# Substitutions in a minibinder against a Mucoromycotina J domain-containing protein

Target sequence: MTTPDLETDAGLDKYFSQSEKHMEIDRVMASFKLDPFGILELPYGIPDQKSIKMAYRKKSLKIHPDKVDHPNAQEAFAKLKKAESDLADATQLQLLLDLIQEAKVDILKEKGEKVKMTAKPMPTTTSGDKAADTTVQPAGSLSVVDDDLYPYLTSEQGQRDIQARLKQLLIELELRRRRLMKRDMETEGAEARKVELAAKERKRKADEQKEWENSRETRVNSWRDFQKKGTKKKKVKKSTT

Starting binder sequence: MTLEELMIRILRKLMRRTSDLERMIRLLKPIAELISRQLDPEEAREFEALADAAVRALRRMRRRRRRRNRDDDD

Predicted complex (target, then binder):
């Protein structure tokens, strides 16, 4: 009936551990691709770069493809890595933070609250080379909702509401981006095709000129060879018609 | 050891790991599914039925806790 693993607490612990890994892989796979905060399970707000790295490290070690037999382990691992990379990119992080604040504002307005915004400095990315630059930093501030004034935003339901609204905003932004990208690809494709056709035409003309030049050389060489050999060598007479 | 005894051991281990009924409910079926893979088909069906019954019991316990927490807010 049972295996040796099932008869010991250590054997059962193995099944508990593997189950938790499978559940985490399934959660990551079900997470919205464009929301790194959801993927890494970070609170919606200005993140601490150390917290991002800790969340990524914990989750990636838990679901590492070498440690778990799950068909989606590799893809889930890649989603975690992309989520961390998106939060390390200052441009992408600023976009996400702006959308998170918009989501918070939308939720507070739906609840009838007056919304107070404050200015906060943009967090540094993983590079940490802020001190190497000039004192003028053009992308240095965010307009944020003060979570301390609106405790609903930090509640479990508030975080779910922020996630849902952020998802809507990200979908709308992604659809707009895809329409513009499709338009740009069609333009670039048309330009690339024109360049390719022009290159093919130049090559065709060059090949025709080279072939004509080679044919001239061949004709001259045949005439020269005919003069050198004389007429005494008679070719084998082939069959009658 | 019987399949019922195995399920009881799993439930005891869950209760030792957490007191959160939501977490127990989430963890029980995935664990049972992994264990079922080690069983022959007849045992696997019986064990999954035991797991379903255990999930129903945990959900009844959760509903009892939620009623106690909610009914104080008249």
């Amino acid at each position: 009936m049972t295996t040796p693993d099932l008869e010991t607490d250590a054997g059962l612990d193995k099944y508990f551990s593997q189950s938790e890994k499978h559940m985490e892989i399934d959660r990551v796979m079900a997470s919205f691709k464009l929301d790194p905060f959801g993927i890494l399970e970070l609170p919606y707000g200005i993140p601490d770069q150390k917290s991002i790295k800790m969340a990524y490290r914990k989750k990636s070690l838990k679901i590492h493809p070498d440690k778990v037999d799950h068909p989606n382990a590799q893809e889930a691992f890649a989603k975690l890595k992309k989520a961390e990379s998106d939060l390390a990119d200052a441009t992408q992080l600023q976009l996400l933070l702006d959308l998170i604040q918009e989501a918070k504002v939308d939720i507070l307005k739906e609840k009838g609250e007056k919304v107070k915004m404050t200015a906060k400095p943009m967090p540094t990315t993983t590079s940490g080379d802020k001190a190497a630059d000039t004192t003028v930093q053009p992308a240095g501030s965010l307009s944020v909702v003060d979570d301390d004034l609106y405790p609903y935003l930090t509640s479990e339901q508030g975080q779910r509401d922020i996630q849902a609204r952020l998802k809507q905003l990200l979908i709308e932004l992604e659809l707009r981006r895809r329409r513009l990208m499709k338009r740009d690809m069609e333009t670039e494709g048309a330009e690339a095709r024109k360049v390719e056709l022009a290159a093919k035409e130049r090559k065709r003309k060059a090949d025709e000129q080279k072939e004509w030049e080679n044919s001239r050389e061949t004709r001259v060489n045949s005439w020269r060879d005919f003069q050198k050999k004389g007429t005494k060598k008679k070719k084998v007479k082939k069959s009658t018609t | 050891m019987t399949l019922e005894e195995l399920m009881i051991r799993i439930l005891r281990k869950l209760m030792r790991r957490t007191s959160d009924l939501e977490r127990m409910i989430r963890l029980l079926k995935p664990i049972a599914e992994l264990i079922s893979r080690q069983l022959d088909p007849e045992e696997a069906r019986e064990f999954e039925a035991l797991a379903d019954a255990a999930v129903r019991a945990l959900r009844r316990m959760r509903r009892r806790r939620r009623r106690r927490n909610r009914d104080d807010d008249d």

All structures and changes in binding described here are computed, not measured.

## I31V/L34F/L39K

Does I31V/L34F/L39K weaken or strengthen the binder's grip?

Prediction: It weakens it.

In the starting design, our reference, binder Ile31 rests against target Phe16 and Ser19, and binder Leu34 against target Gln18, Ser19 and His22. Binder Leu39 has no lasting contact. The mutant has no reliable pose, so the cause is unclear.

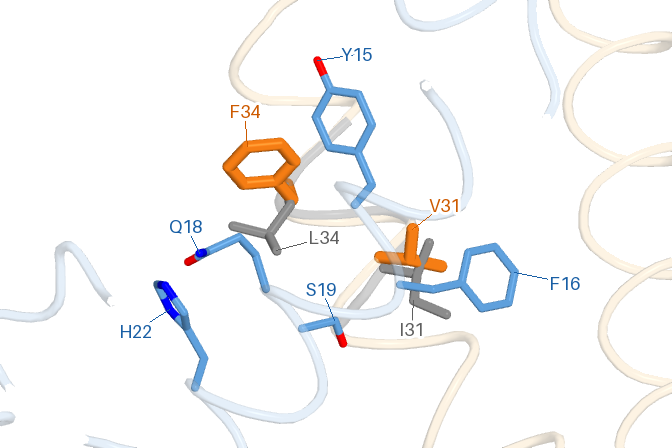
L34F and I31V overlaid on the reference pose near target Phe16, Ser19 and His22, with old side chains gray, new ones orange and target residues blue. Each close-up shows one of several predicted models, with close polar atoms joined by dashes; the discussion ignores those that don't recur across predictions.

## R9T/L27V/I35L/E43M

Should we expect R9T/L27V/I35L/E43M to change binding?

Prediction: Yes, much for the worse.

Binder Arg9 forms a salt bridge with target Asp9, which short, neutral threonine cannot reproduce. Binder Leu27 covers target Met23, and binder Ile35 meets target Leu6 and Tyr15. No dependable pose emerges, and the substitutions' effects cannot be separated.

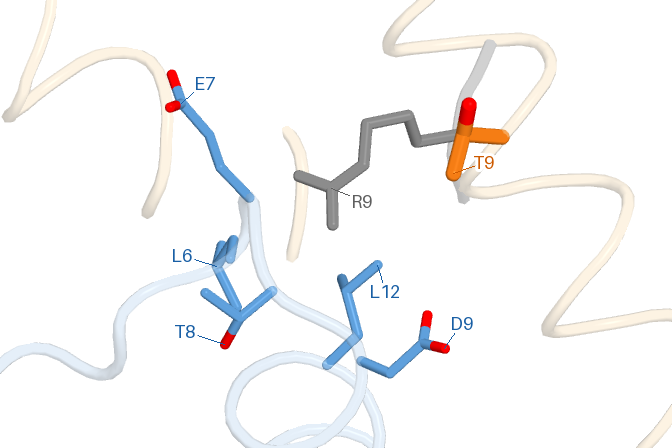
R9T beside target Leu6, Asp9 and Leu12.

## T2V/R26W/E43F

Would one anticipate weaker binding from T2V/R26W/E43F?

Prediction: Yes, far weaker.

Binder Arg26 only grazes target Met23, while binder Thr2 and Glu43 make no consistent contact. These contacts do not explain the loss, and the mutant cannot be placed with confidence.

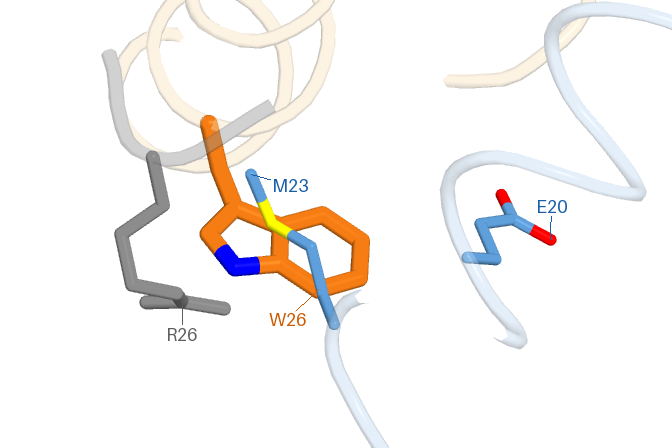
R26W near target Glu20 and Met23.

## T2L

Is T2L worth synthesizing for tighter binding?

Prediction: Probably not; binding looks unchanged.

Neither threonine nor leucine at this binder loop position engages the target steadily. Binder Met1 loses contact with target Glu7, apparently at little cost. The reference stays.

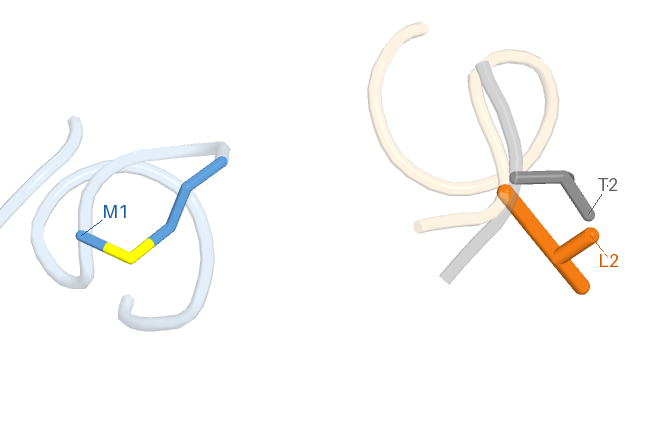
T2L with target Met1.

## L6M/I31V/L34I/I35M

Is L6M/I31V/L34I/I35M expected to keep, gain or lose binding?

Prediction: It is likely to lose binding.

The pose shifts. Binder residue 34 leaves target Gln18, Ser19 and His22 for Leu6 and Tyr15, and binder residue 31 trades target Ser19 for Tyr15. Binder Met6 loses its predecessor's contact with target Leu6. All the substitutions are hydrophobic, which suggests that shape matters too.

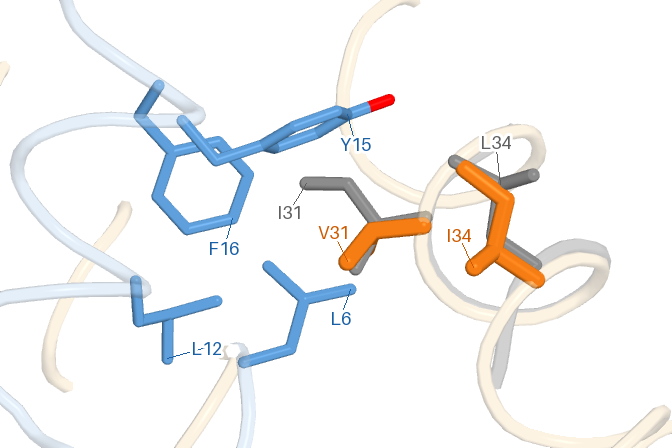
L34I and I31V near target Leu6, Tyr15 and Phe16, with the old binder overlaid on the new pose.

## K13R/R23Y/R37K/Q38D

Does K13R/R23Y/R37K/Q38D loosen or tighten the grip?

Prediction: It tightens it.

Binder Lys13 pairs with target Asp13, whereas arginine's broad charged tip also reaches target Asp9. Binder Tyr23 replaces a salt bridge to target Glu20 with a hydrogen bond and packing. Binder Asp38 hydrogen-bonds to target Tyr15, where glutamine only packed, and binder Lys37 has no steady partner. The credit cannot be divided, and this mutant becomes the reference.

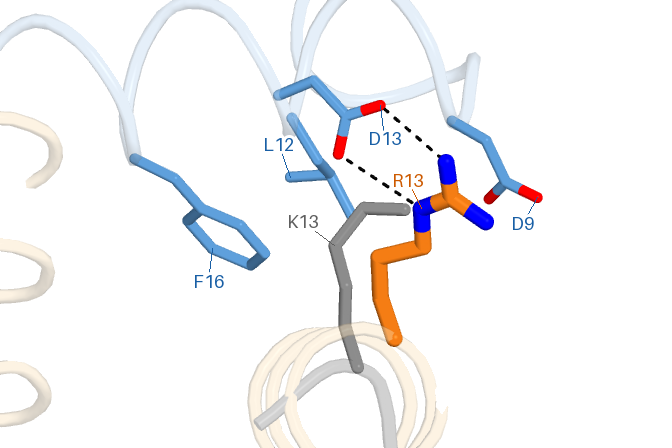
K13R among target Asp9, Leu12, Asp13 and Phe16.

## R17Y

Will R17Y leave binding intact or change it?

Prediction: It changes it, greatly for the worse.

Binder Arg17 lies against target Phe16 and forms a salt bridge with target Asp13. Tyrosine keeps the Phe16 contact and hydrogen-bonds to target Glu20, but loses the bridge. This acidic stretch probably prefers a positive charge, though the ring's shape may also matter.

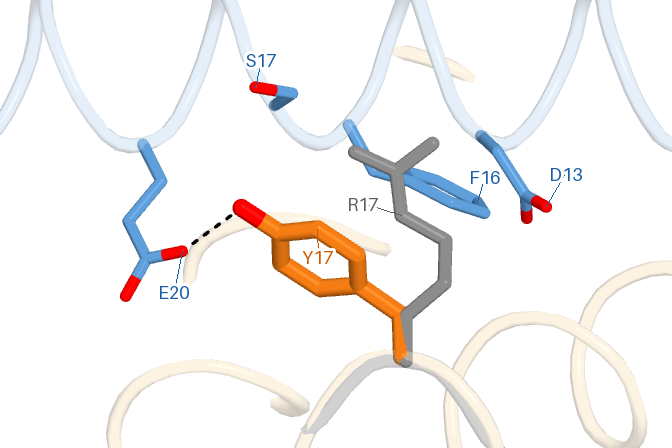
R17Y near target Asp13, Phe16 and Glu20, with the old binder overlaid on the new pose.

## R9A/R17V/R26E

Should R9A/R17V/R26E bind less well than the reference?

Prediction: Yes, much weaker binding is anticipated.

The binder gives up the arginines that pair with target Asp9 and Asp13, and gains an acid near target Met23. No credible pose is found. Lost attraction to an acidic surface is a plausible cause.

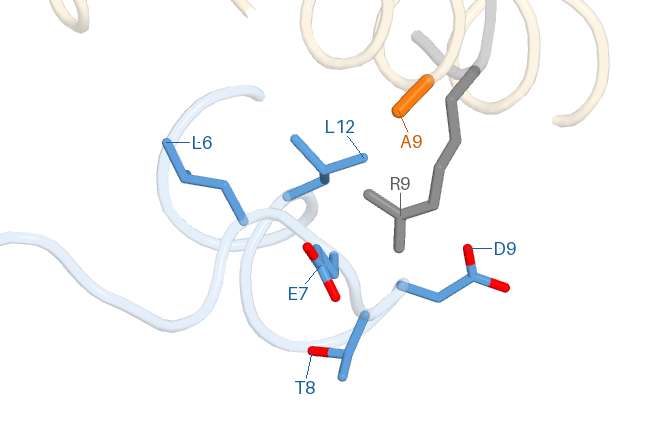
R9A facing target Leu6, Asp9 and Leu12.

## R9I

If the goal is tighter binding, is R9I worth making?

Prediction: No, it probably binds worse.

Binder Arg9 hydrogen-bonds to the backbone of target Leu6, pairs with target Asp9 and lies along target Glu7 and Leu12. Isoleucine merely brushes Leu12. This isolated substitution suggests that arginine's reach and charged tip are useful here.

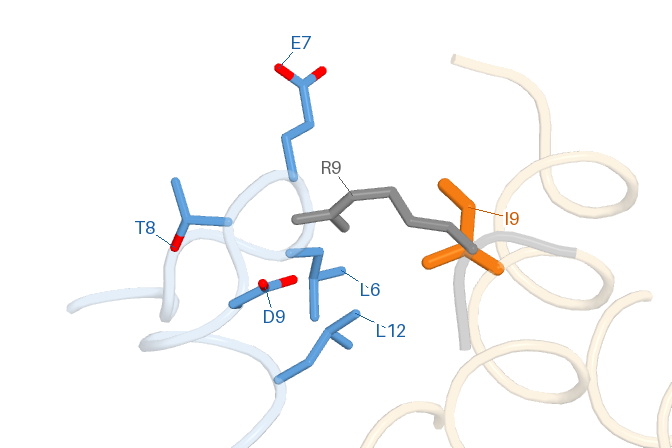
R9I with target Leu6, Glu7, Asp9 and Leu12.

## Y23E/I31Y/D38F

Will Y23E/I31Y/D38F keep, gain or lose binding?

Prediction: It is likely to lose a great deal.

No trustworthy pose results, so explanations are tentative. Binder Glu23 could repel target Glu20, binder Tyr31 could crowd target Phe16 and Ser19, and binder Phe38 cannot keep aspartate's hydrogen bond to target Tyr15.

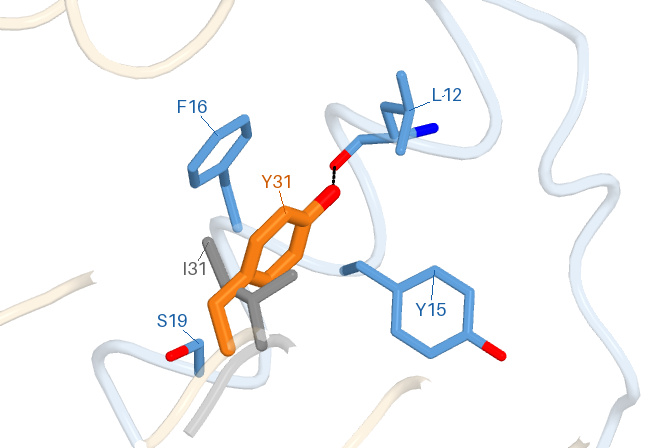
I31Y beside target Tyr15, Phe16 and Ser19.

## R13M

Does R13M weaken or strengthen the grip?

Prediction: Neither; the grip is essentially unchanged.

Methionine loses the salt bridges to target Asp9 and Asp13, but nestles against both residues and target Leu12 and Phe16. Packing by a long, flexible side chain may compensate for the charge. The reference keeps Arg13.

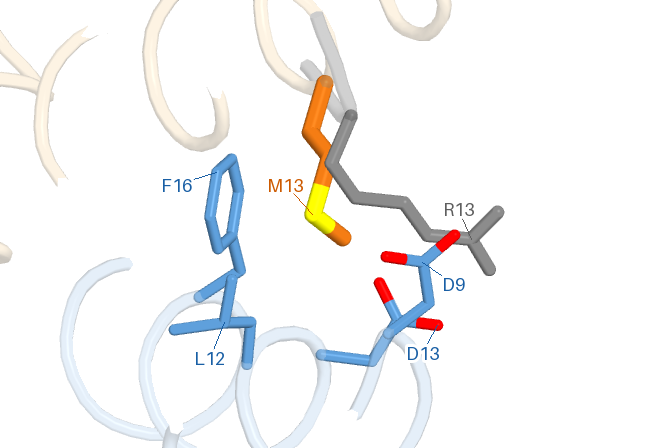
R13M amid target Asp9, Leu12, Asp13 and Phe16.

## R17V/P30E/I31K/L34M

Should we expect R17V/P30E/I31K/L34M to leave binding intact?

Prediction: No, it changes sharply for the worse.

Valine removes the charge of binder Arg17, while new charges replace binder Pro30, beside target Met23, and binder Ile31, beside target Phe16. Those nonpolar neighbors may suit charges poorly, but the pose is too uncertain to tell.

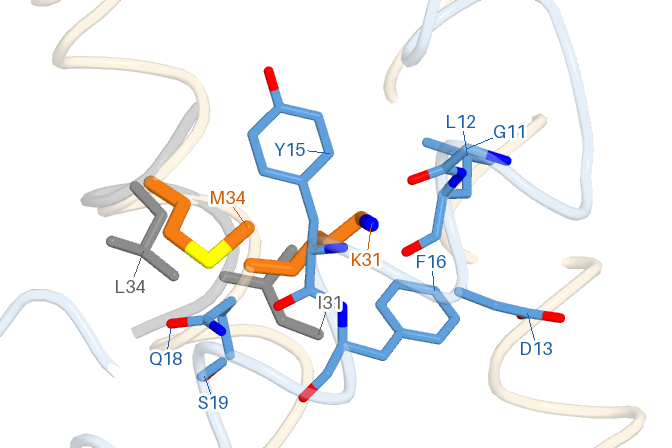
L34M and I31K overlaid on the reference pose near target Phe16, Gln18 and Ser19.

## Y23G/R26E/L27M/D38N

Would one anticipate Y23G/R26E/L27M/D38N to bind less well?

Prediction: Yes, far less well.

Binder Gly23 and Asn38 lose the hydrogen bonds to target Glu20 and Tyr15, respectively, and glycine may also destabilize the binder's second helix. Binder Glu26 and Met27 both contact target Met23, but this apparently does not offset the losses.

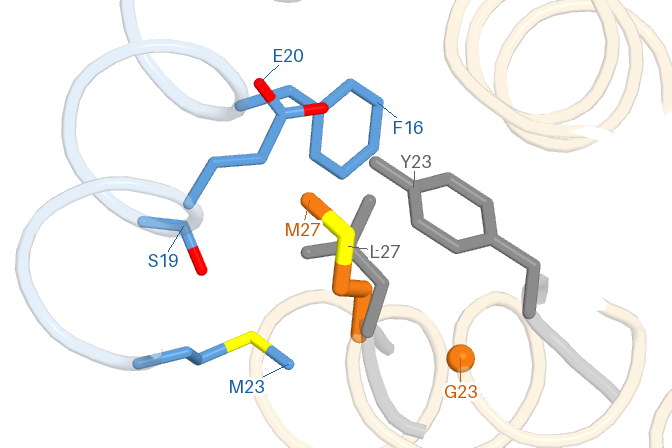
L27M and Y23G near target Phe16, Glu20 and Met23.

## I35W

Is I35W a good candidate to synthesize for tighter binding?

Prediction: No, it probably binds much worse.

Binder Ile35, on the second helix, fits against target Leu6 and Tyr15. With tryptophan alone substituted, no convincing pose remains. The large ring is probably too bulky for this space.

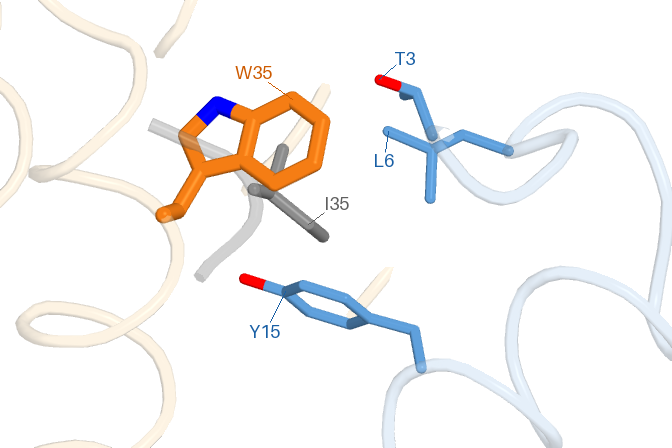
I35W near target Thr3, Leu6 and Tyr15.

## L6I/R9E/Y23I

Is L6I/R9E/Y23I likely to keep, gain or lose binding?

Prediction: It is likely to lose heavily.

Binder Ile6 still meets target Leu6. However, binder Glu9 puts a negative charge beside target Asp9, turning a salt bridge into likely repulsion, and binder Ile23 loses hold of target Glu20. Either change could contribute.

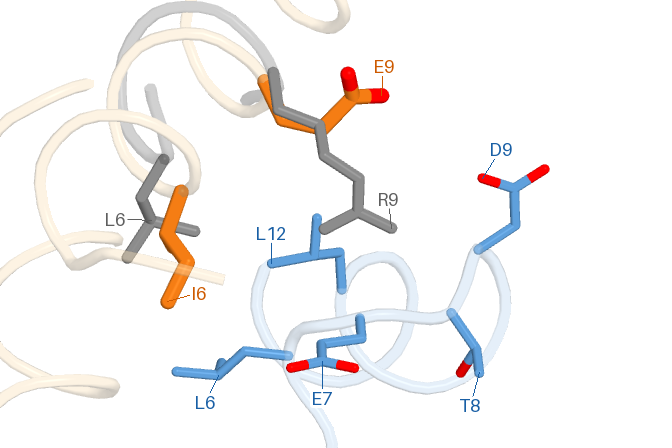
R9E and L6I beside target Leu6, Asp9 and Leu12.

## P30T

Does P30T weaken or strengthen the binder's hold?

Prediction: It strengthens it.

Proline in the binder's second helix touches target Met23, while threonine touches both Met23 and Ser19. Threonine also restores a backbone NH, which may steady the helix. The gain comes even though binder Arg17 loses its bridge to target Asp13, so that particular pairing seems dispensable. This mutant becomes the reference.

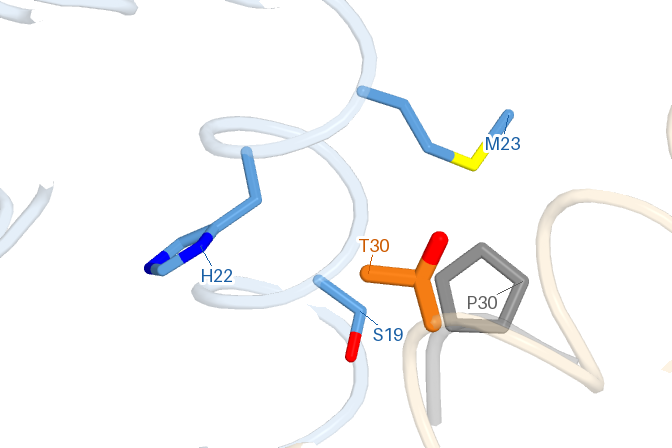
P30T next to target Ser19, His22 and Met23.

## R26E/I31S/E33R

Should we expect R26E/I31S/E33R to alter binding?

Prediction: Yes, for the better.

Binder Ser31 keeps isoleucine's contact with target Phe16 and its backbone hydrogen bond to target Ser19, and its small polar side chain adds a hydrogen bond to that serine. Binder Glu26 rests on target Met23 as arginine did, binder Arg33 skims target His22, and binder Arg17 regains its bridge to target Asp13. No substitution can be credited alone, and all are carried forward.

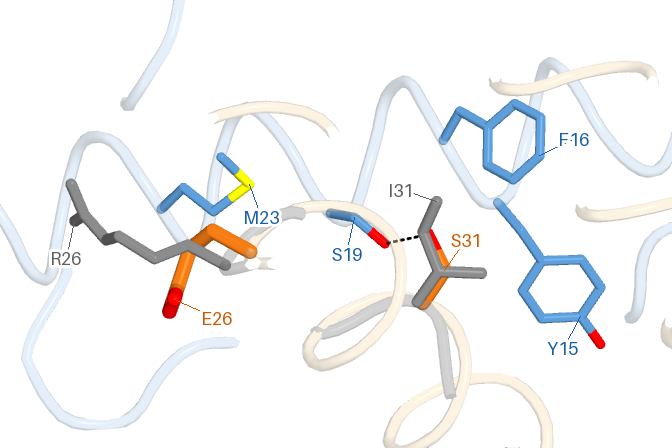
I31S and R26E near target Phe16, Ser19 and Met23.

## The resulting design

The best design overall carries K13R/R23Y/R26E/P30T/I31S/E33R/R37K/Q38D. It is predicted to bind far better than the starting binder, and its interface is modelled with confidence.

Final binder sequence: MTLEELMIRILRRLMRRTSDLEYMIELLKTSARLISKDLDPEEAREFEALADAAVRALRRMRRRRRRRNRDDDD

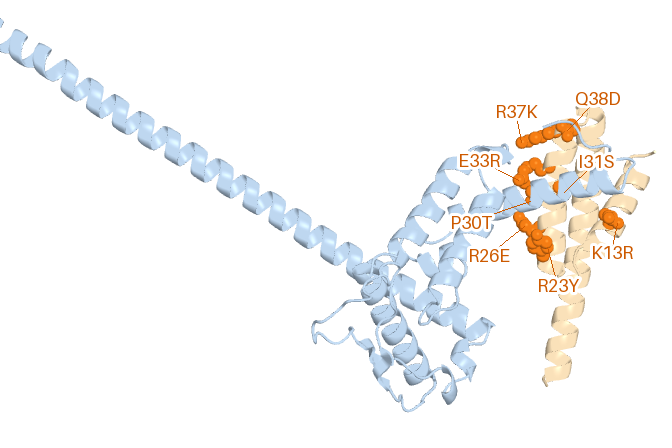
The final complex, with the target pale blue, the binder pale orange and side chains that differ from the start as orange spheres.

## What this target wants

The predictions favor a binder that covers target Phe16 and pairs with the nearby acids Asp9, Asp13 and Glu20. On the binder's first helix, they favor arginine at positions 9 and 17, with Ile10 and Leu14 retained against target Phe16. Position 13 accepts a long side chain, either arginine or methionine.

On the binder's second helix, they favor threonine over proline at 30 and isoleucine over tryptophan at 35. Binder Leu27 and Leu34 supply packing along the target helix. Binder Tyr23, Ser31 and Asp38 hydrogen-bond to target Glu20, Ser19 and Tyr15, respectively, although each arrives only alongside other substitutions.

The predictions argue against replacing binder Arg9 or Arg17 with uncharged residues, and against great bulk at 35. More tentatively, they discourage acids facing target Asp9 or Glu20, and large or charged side chains at binder position 31.